Scientist: The target is the terminase small subunit: MSEVTELENQKDQYKELIATRDAIKRLESNPDFKKVIIDQYCIKECARYIGVAGDPAVSKEDRDLALEMGKAGQHLKRWLNVSIRMGDHAENELPELENAITEVQSQSGE

The starting nanobody, numbered sequentially along its chain, is: QVQLQESGGGSVQAGGSLKLSCAASGRTLSFYAIGWFRQAPGQDREFVATIGRRGGTYYADSVKGRFTISRDNAKNTGYLQMNSLKPEDTAVYYCAAGLLFLPDGEAITEYWGQGTQVTVSS

In silico complex, binder last:
């Protein structure tokens, strides 16, 4: 019971990872997402902040803030990439997880 | 729950070897991937090695060729063999078990051990 329940919870988590990957792929195929979020925010706006972070005429406090703002786009791009790879990996491992569930169920007579 | 307990840490001279163990209780480890991570004082926790449920292994570049991860599901234990140790390997080493580990150490970890100190003197 609890062992089967744990494996079924893992299966649900794998399905959530796969669904997130698919949703991200749909977002990436949307021209407005690519233009506004990826090109304008993650690349152009963050590059502008990196320029501010390197400007000696700007106060240290404002340079430090600009550096953190400039990193934000790369953090988002990394999270998107990792989430896609997590979904791909979950999809590849799902058959083994389903086999494990079947094996445990056959041991319990279910 | 899974409770993880690391053992096998200690002090060695550079070039020496240690074998860490990660014993699990509460549930079988065979349902999880196993990872080793380490943290030196004042630094972020760093990926070291992972072994999947089917035995596929991946290592951080800094330890490839020197460290070997393994698992013995019958003993409900994971292992990290550390050879050719260097002072920069000094850290608290943590065992983790989780749903999924990517080859580069990105992971969905569910359970962590409390850590075991490894100190490598020059």
């Amino acid at each position: 019971m609890s062992e089967v329940t744990e494996l079924e919870n893992q299966k649900d988590q794998y399905k959530e990872l796969i669904a997130t990957r698919d949703a991200i792929k749909r977002l990436e195929s949307n021209p407005d997402f690519k233009k506004v979020i990826i090109d304008q925010y993650c690349i152009k706006e963050c590059a502008r902040y990196i320029g501010v972070a390197g400007d000696p005429a700007v106060s240290k406090e404002d340079r430090d803030l600009a550096l953190e703002m400039g990193k934000a786009g790369q953090h988002l791009k990394r999270w998107l990439n990792v989430s896609i790879r997590m979904g791909d990996h979950a999809e590849n491992e799902l058959p083994e997880l389903e086999n494990a569930i079947t094996e445990v169920q056959s041991q319990s007579g279910e | 729950q899974v409770q993880l307990q690391e053992s096998g840490g200690g002090s060695v001279q550079a070039g020496g070897s240690l074998k860490l163990s990660c014993a699990a209780s509460g549930r079988t480890l065979s349902f999880y991937a196993i990872g080793w991570f380490r943290q030196a004082p004042g630094q972020d926790r760093e990926f070291v090695a992972t072994i999947g449920r089917r035995g596929g292994t991946y290592y951080a570049d800094s330890v490839k060729g020197r460290f070997t991860i393994s698992r013995d599901n019958a003993k409900n234990t994971g292992y990290l063999q550390m050879n050719s140790l260097k002072p920069e390997d000094t850290a608290v080493y943590y065992c983790a078990a989780g749903l999924l580990f990517l080859p580069d150490g990105e992971a969905i970890t569910e359970y962590w051990g409390q850590g075991t100190q490894v100190t490598v003197s020059s």

Colleague: All structures and binding outcomes here are computed predictions, not measurements.

Scientist: In the first trial, is binding preserved with L99→E?

Colleague: No, it's predicted to fall. In the binder's CDR3 loop, L99 rests against target Q10, Q13 and Y14. Glutamate leaves no reliable binding pose, perhaps because partly burying a charge there is costly.

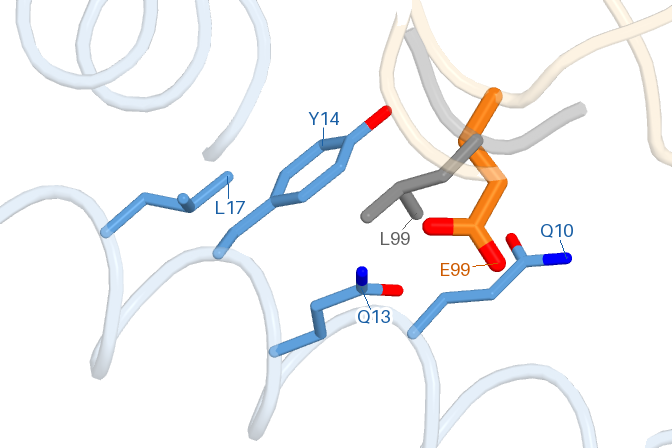
L99→E near target Q10, Q13, Y14 and L17, with the old side chain gray, the new orange and target residues blue. In every panel, a dashed line is a polar contact in that particular model; only those that persist from model to model count as bonds in the text.

Scientist: How would you describe the impact of L99→F + F101→D?

Colleague: Negative, most likely. A bulkier ring replaces L99, and a charge replaces binder F101, which grazes target H89. The variant cannot be placed confidently, and neither replacement can be blamed alone.

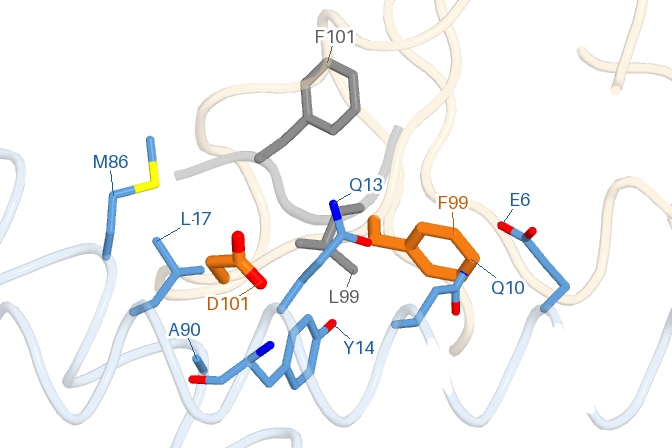
L99→F + F101→D overlaid on the parent's pose, near target Q10, Y14 and M86.

Scientist: What happens when the binder carries R53→I + D104→R?

Colleague: Binding probably deteriorates. R53 in CDR2 only brushes the target, while D104 in CDR3 forms a salt bridge with target R85. Reversing that charge could cause repulsion, though the new pose is uncertain and either replacement may matter.

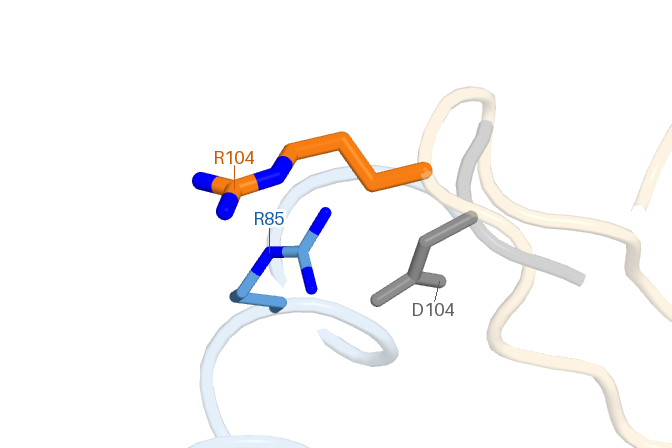
D104→R beside target R85.

Scientist: Might L102→R be expected to bind more poorly?

Colleague: Yes, poorer binding is expected. Binder L102 lies against target R85, M86 and H89. Arginine yields no dependable pose, plausibly because it trades hydrophobic packing for a positive charge beside another. The starting design remains the parent sequence.

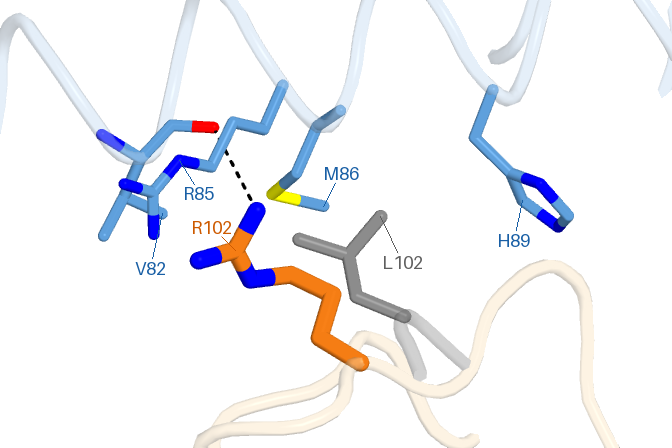
L102→R near target V82, R85, M86 and H89.

Scientist: Rank G52→S + E110→L against the parent sequence: which binds more strongly?

Colleague: The variant is predicted to be stronger, and becomes the parent sequence. Neither new residue touches the target steadily, but binder R27 gains a hydrogen bond to target M1's backbone, and binder R53 one to target Y14. The benefit may be indirect.

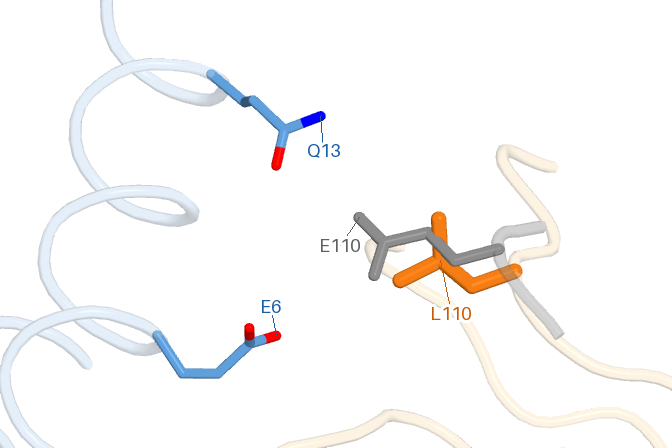
E110→L near target E6 and Q13.

Scientist: With F31→L, does the binder become less sticky?

Colleague: No, it's modelled as stickier, so L31 is kept. This CDR1 position retains its packing against target E3 and L7 and its backbone hydrogen bond to Q10, and adds contact with E6. Leucine may fit this helix better than a flat ring.

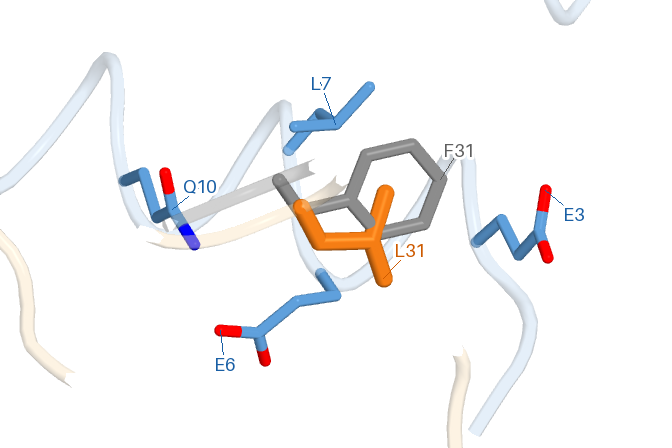
F31→L against target E3, E6, L7 and Q10.

Scientist: Is binding preserved with R53→Y + E106→Y?

Colleague: No, predicted binding drops sharply. Binder R53 hydrogen-bonds to target Q10 and Y14, while E106 in CDR3 pairs with target R78 and touches V82. Altering both polar anchors may explain why no convincing pose emerges.

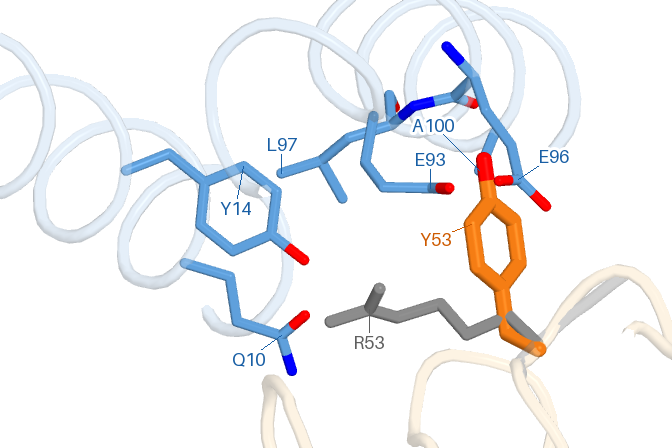
R53→Y overlaid on the parent's pose, near target Q10, Y14 and E93.

Scientist: How would you describe the impact of R27→F + L31→A?

Colleague: Negative, most likely. Phenylalanine cannot keep R27's salt bridge to target E6, and the short alanine retains target L7 but loses E3 and E6. Binder R53 also loses its bond to target Y14. New contacts from binder S30 and Y32 apparently don't compensate.

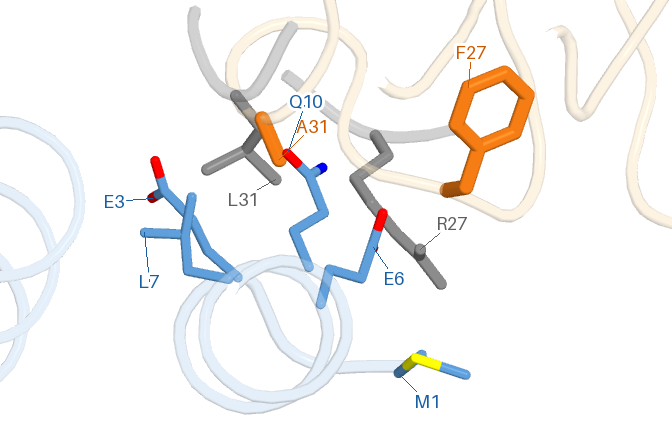
R27→F + L31→A near target M1, E3, E6 and L7.

Scientist: What happens with L31→S + R53→W?

Colleague: Binding probably stays level. Serine gives up packing against target E3, E6 and L7, but tryptophan spreads across target L7, Q10, L97 and A100 and still hydrogen-bonds to Y14. Gains and losses may cancel. The parent sequence stays.

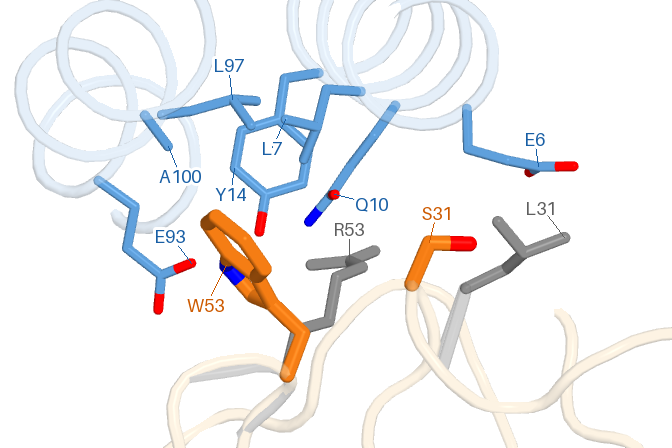
L31→S + R53→W near target L7, Q10, Y14 and L97, with the parent overlaid on the new pose.

Scientist: Might R54→F + L100→M bind more poorly?

Colleague: No; it's expected to bind better, and both replacements carry forward. Where binder R54 touches target E96, phenylalanine covers E93, E96 and L97. Flexible methionine keeps target M86 and H89 and adds Y14 and A90. Binder R53 also gains a salt bridge to target E93. Broader packing plausibly helps, though this trial cannot divide the credit.

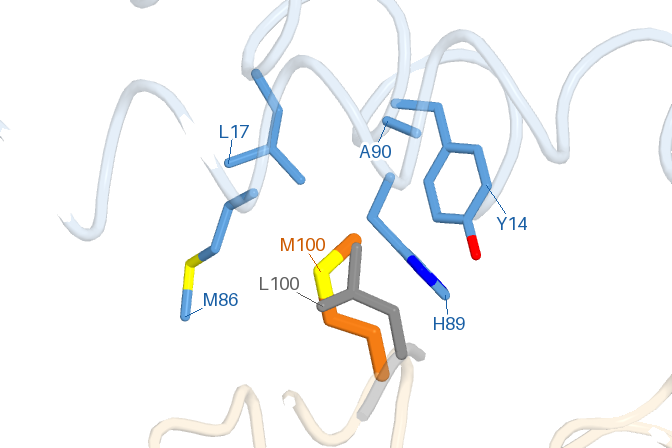
L100→M among target Y14, M86, H89 and A90.

Scientist: Rank L31→F + F54→R against the parent sequence.

Colleague: The parent sequence is predicted to bind more strongly. Restoring these starting residues costs position 31 its contact with target E6, and position 54 its contact with target L97. Arginine forms a salt bridge with target E93, apparently not enough to compensate.

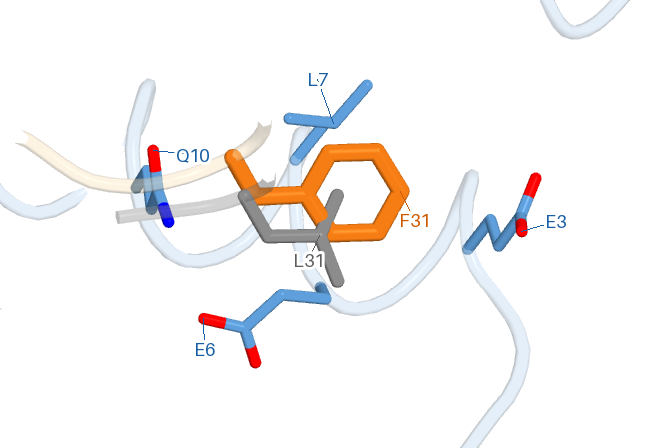
L31→F beside target E3, E6, L7 and Q10.

Scientist: With S52→G, does the binder become less sticky?

Colleague: No, it's predicted to be about equally sticky, and S52 stays. Serine only skims target E93, and glycine makes no lasting contact. This hints that E110→L mattered more in their shared trial, although the background has since changed.

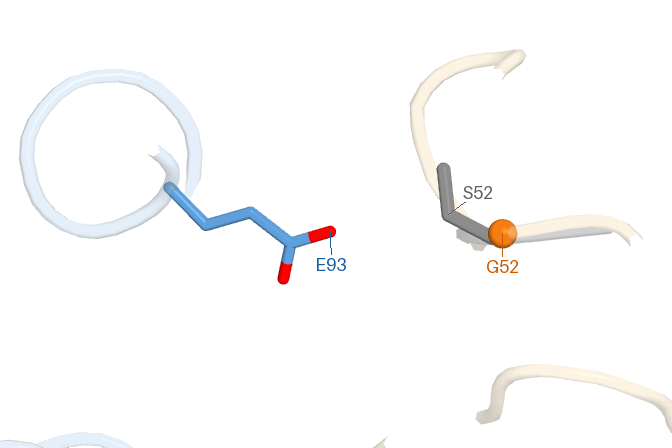
S52→G near target E93.

Scientist: Is binding preserved with S52→Y + D104→T?

Colleague: No, a reduction is expected. Tyrosine gains packing and a hydrogen bond with target H89, but threonine turns the salt bridge with target R85 into a hydrogen bond. Although binder E106 picks up that bridge, binder R53 loses its bridge to target E93, and binder F54 its packing there. The tyrosine may disturb its neighbours.

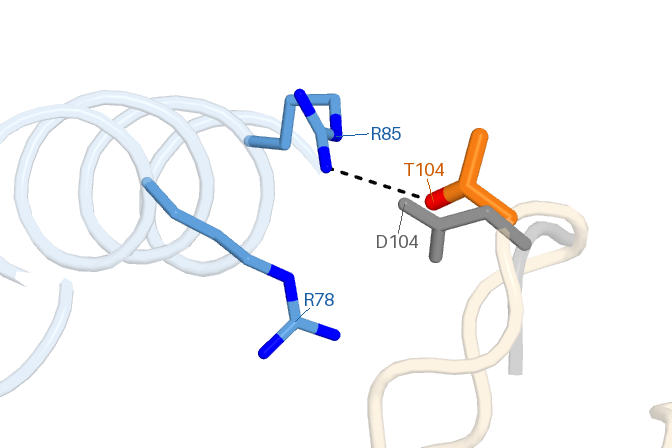
D104→T near target R78 and R85.

Scientist: How would you describe the impact of R53→P + E106→F?

Colleague: Strongly negative, most likely, with no trustworthy pose. Proline cannot reproduce arginine's bonds to target Q10, Y14 and E93, and may distort CDR2. Phenylalanine cannot form the salt bridge to target R78. Either loss could contribute.

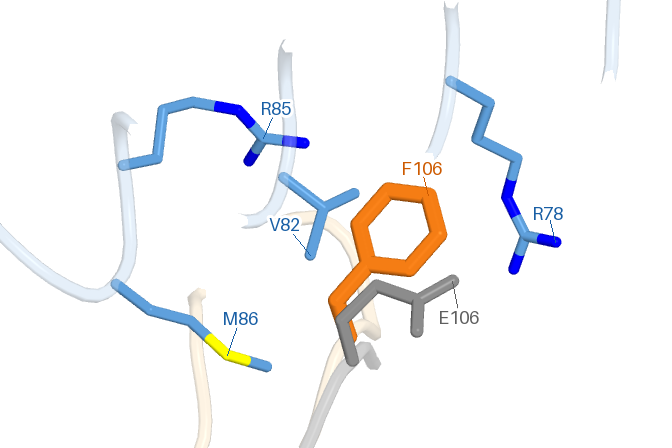
E106→F near target R78, V82, R85 and M86.

Scientist: What happens with L99→T?

Colleague: Binding probably stays level, and L99 remains. Threonine keeps contact with target Q10 and the backbone bond to Y14, exchanging other packing for a hydrogen bond to Q13. This site seems to tolerate a small, neutral polar residue better than charged glutamate.

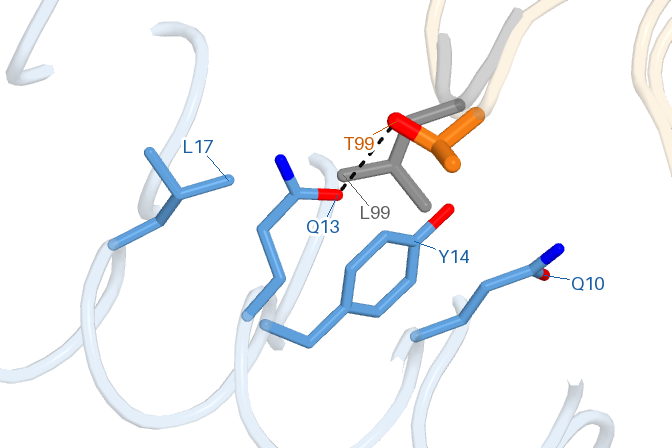
L99→T beside target Q10, Q13, Y14 and L17.

Scientist: Might L31→F + M100→L bind more poorly?

Colleague: Yes, poorer binding is expected. Phenylalanine keeps position 31's partners this time, but leucine at 100 misses target A90, and binder Y32 stops packing against target E6. Since F31 already fares worse than L31 alone, methionine's own value remains unproven.

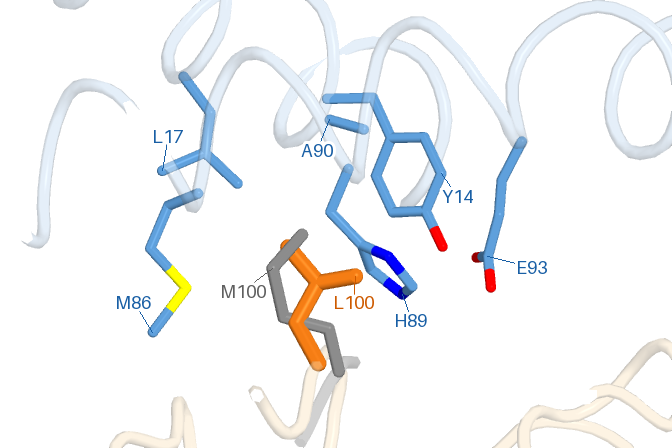
M100→L among target Y14, M86, H89 and A90.

Scientist: Rank G56→K + T109→I against the parent sequence.

Colleague: The variant appears stronger in the prediction, and both replacements are kept. Neither position, in CDR2 and CDR3 respectively, contacts the target consistently before or after. Binder Y32 regains a hydrogen bond to target E6, but the contacts otherwise leave this unexplained.

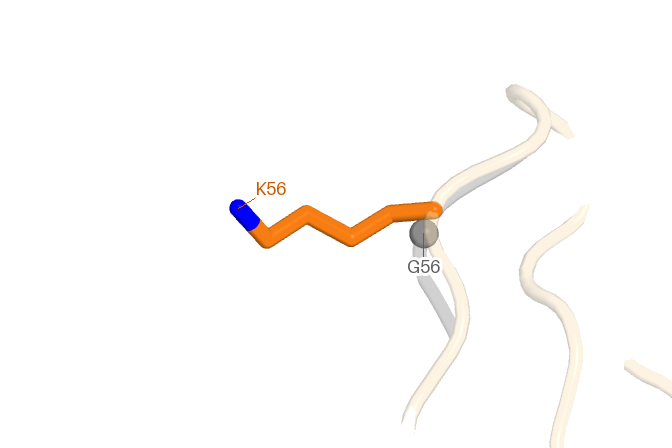
G56→K, with no target residue close enough to draw.

Scientist: With I108→P, does the binder become less sticky?

Colleague: Yes, far less sticky, by prediction. I108 in CDR3 sits against target L17 and M86, whereas proline reaches only M86. Lost hydrophobic contact and a constrained backbone could both contribute.

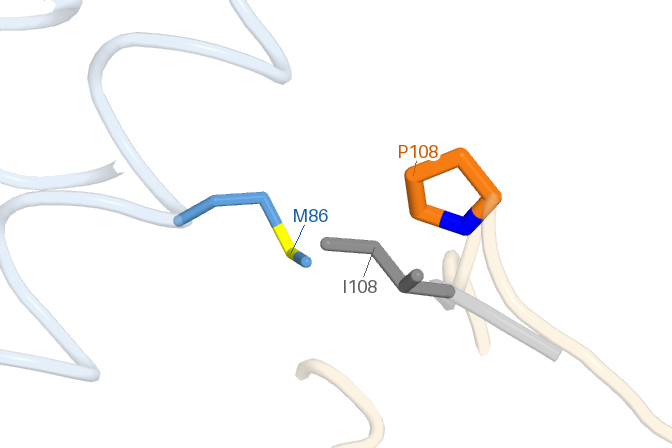
I108→P near target M86, with the parent overlaid on the new pose.

Scientist: Is binding preserved with R27→N + E106→Y?

Colleague: No, it's predicted to weaken. The salt bridges to target E6 and R78 both disappear. Tyrosine still touches target V82 and hydrogen-bonds to R78, and binder T28 gains a bond to target E3, but these seem not to replace the charge pairs.

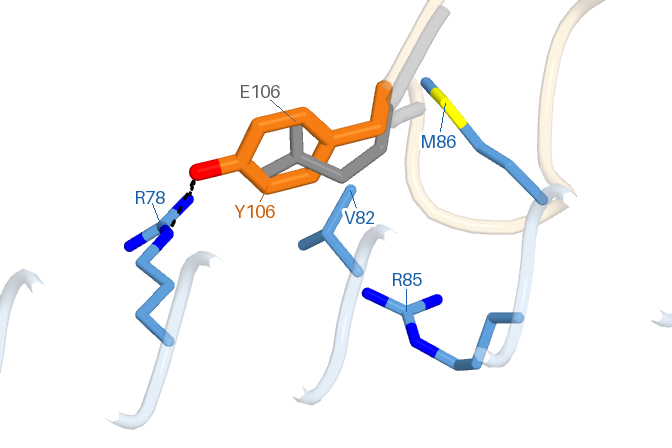
E106→Y near target R78, V82, R85 and M86.

Scientist: Which design is best overall?

Colleague: The one carrying F31→L + G52→S + R54→F + G56→K + L100→M + T109→I + E110→L: QVQLQESGGGSVQAGGSLKLSCAASGRTLSLYAIGWFRQAPGQDREFVATISRFGKTYYADSVKGRFTISRDNAKNTGYLQMNSLKPEDTAVYYCAAGLMFLPDGEAIILYWGQGTQVTVSS

It is predicted to bind far better than the start, with moderate confidence in its interface.

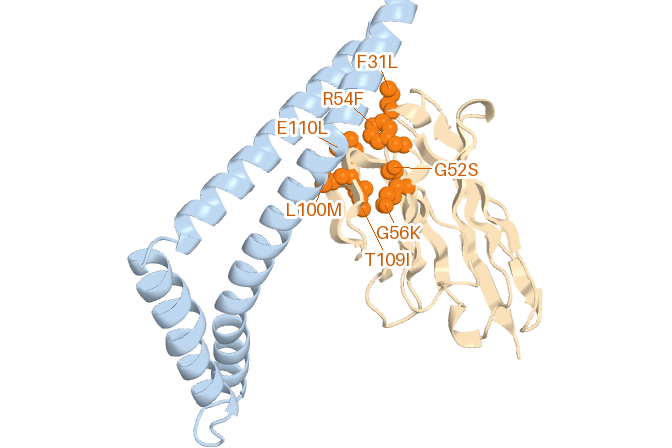
The final complex, with the target pale blue, the binder pale orange and side chains that differ from the start as orange spheres.

Scientist: So what does this target want from a binder?

Colleague: The predictions favor hydrophobic side chains fitted against its helices: binder L31 on target E3, E6 and L7; F54 on target E93, E96 and L97; and binder M100, L102 and I108 around target M86. Position 99 accepts leucine or threonine.

They also favor complementary charges, with binder R27, R53, D104 and E106 facing target E6, E93, R85 and R78 respectively, though that evidence comes from paired replacements. At 53, a hydrogen-bond donor for target Y14 seems useful, whether arginine or, alongside S31, tryptophan.

They argue against glutamate at 99, arginine at 102, phenylalanine at 31 and, most strongly, proline at 108 or giving up R53 and E106 together.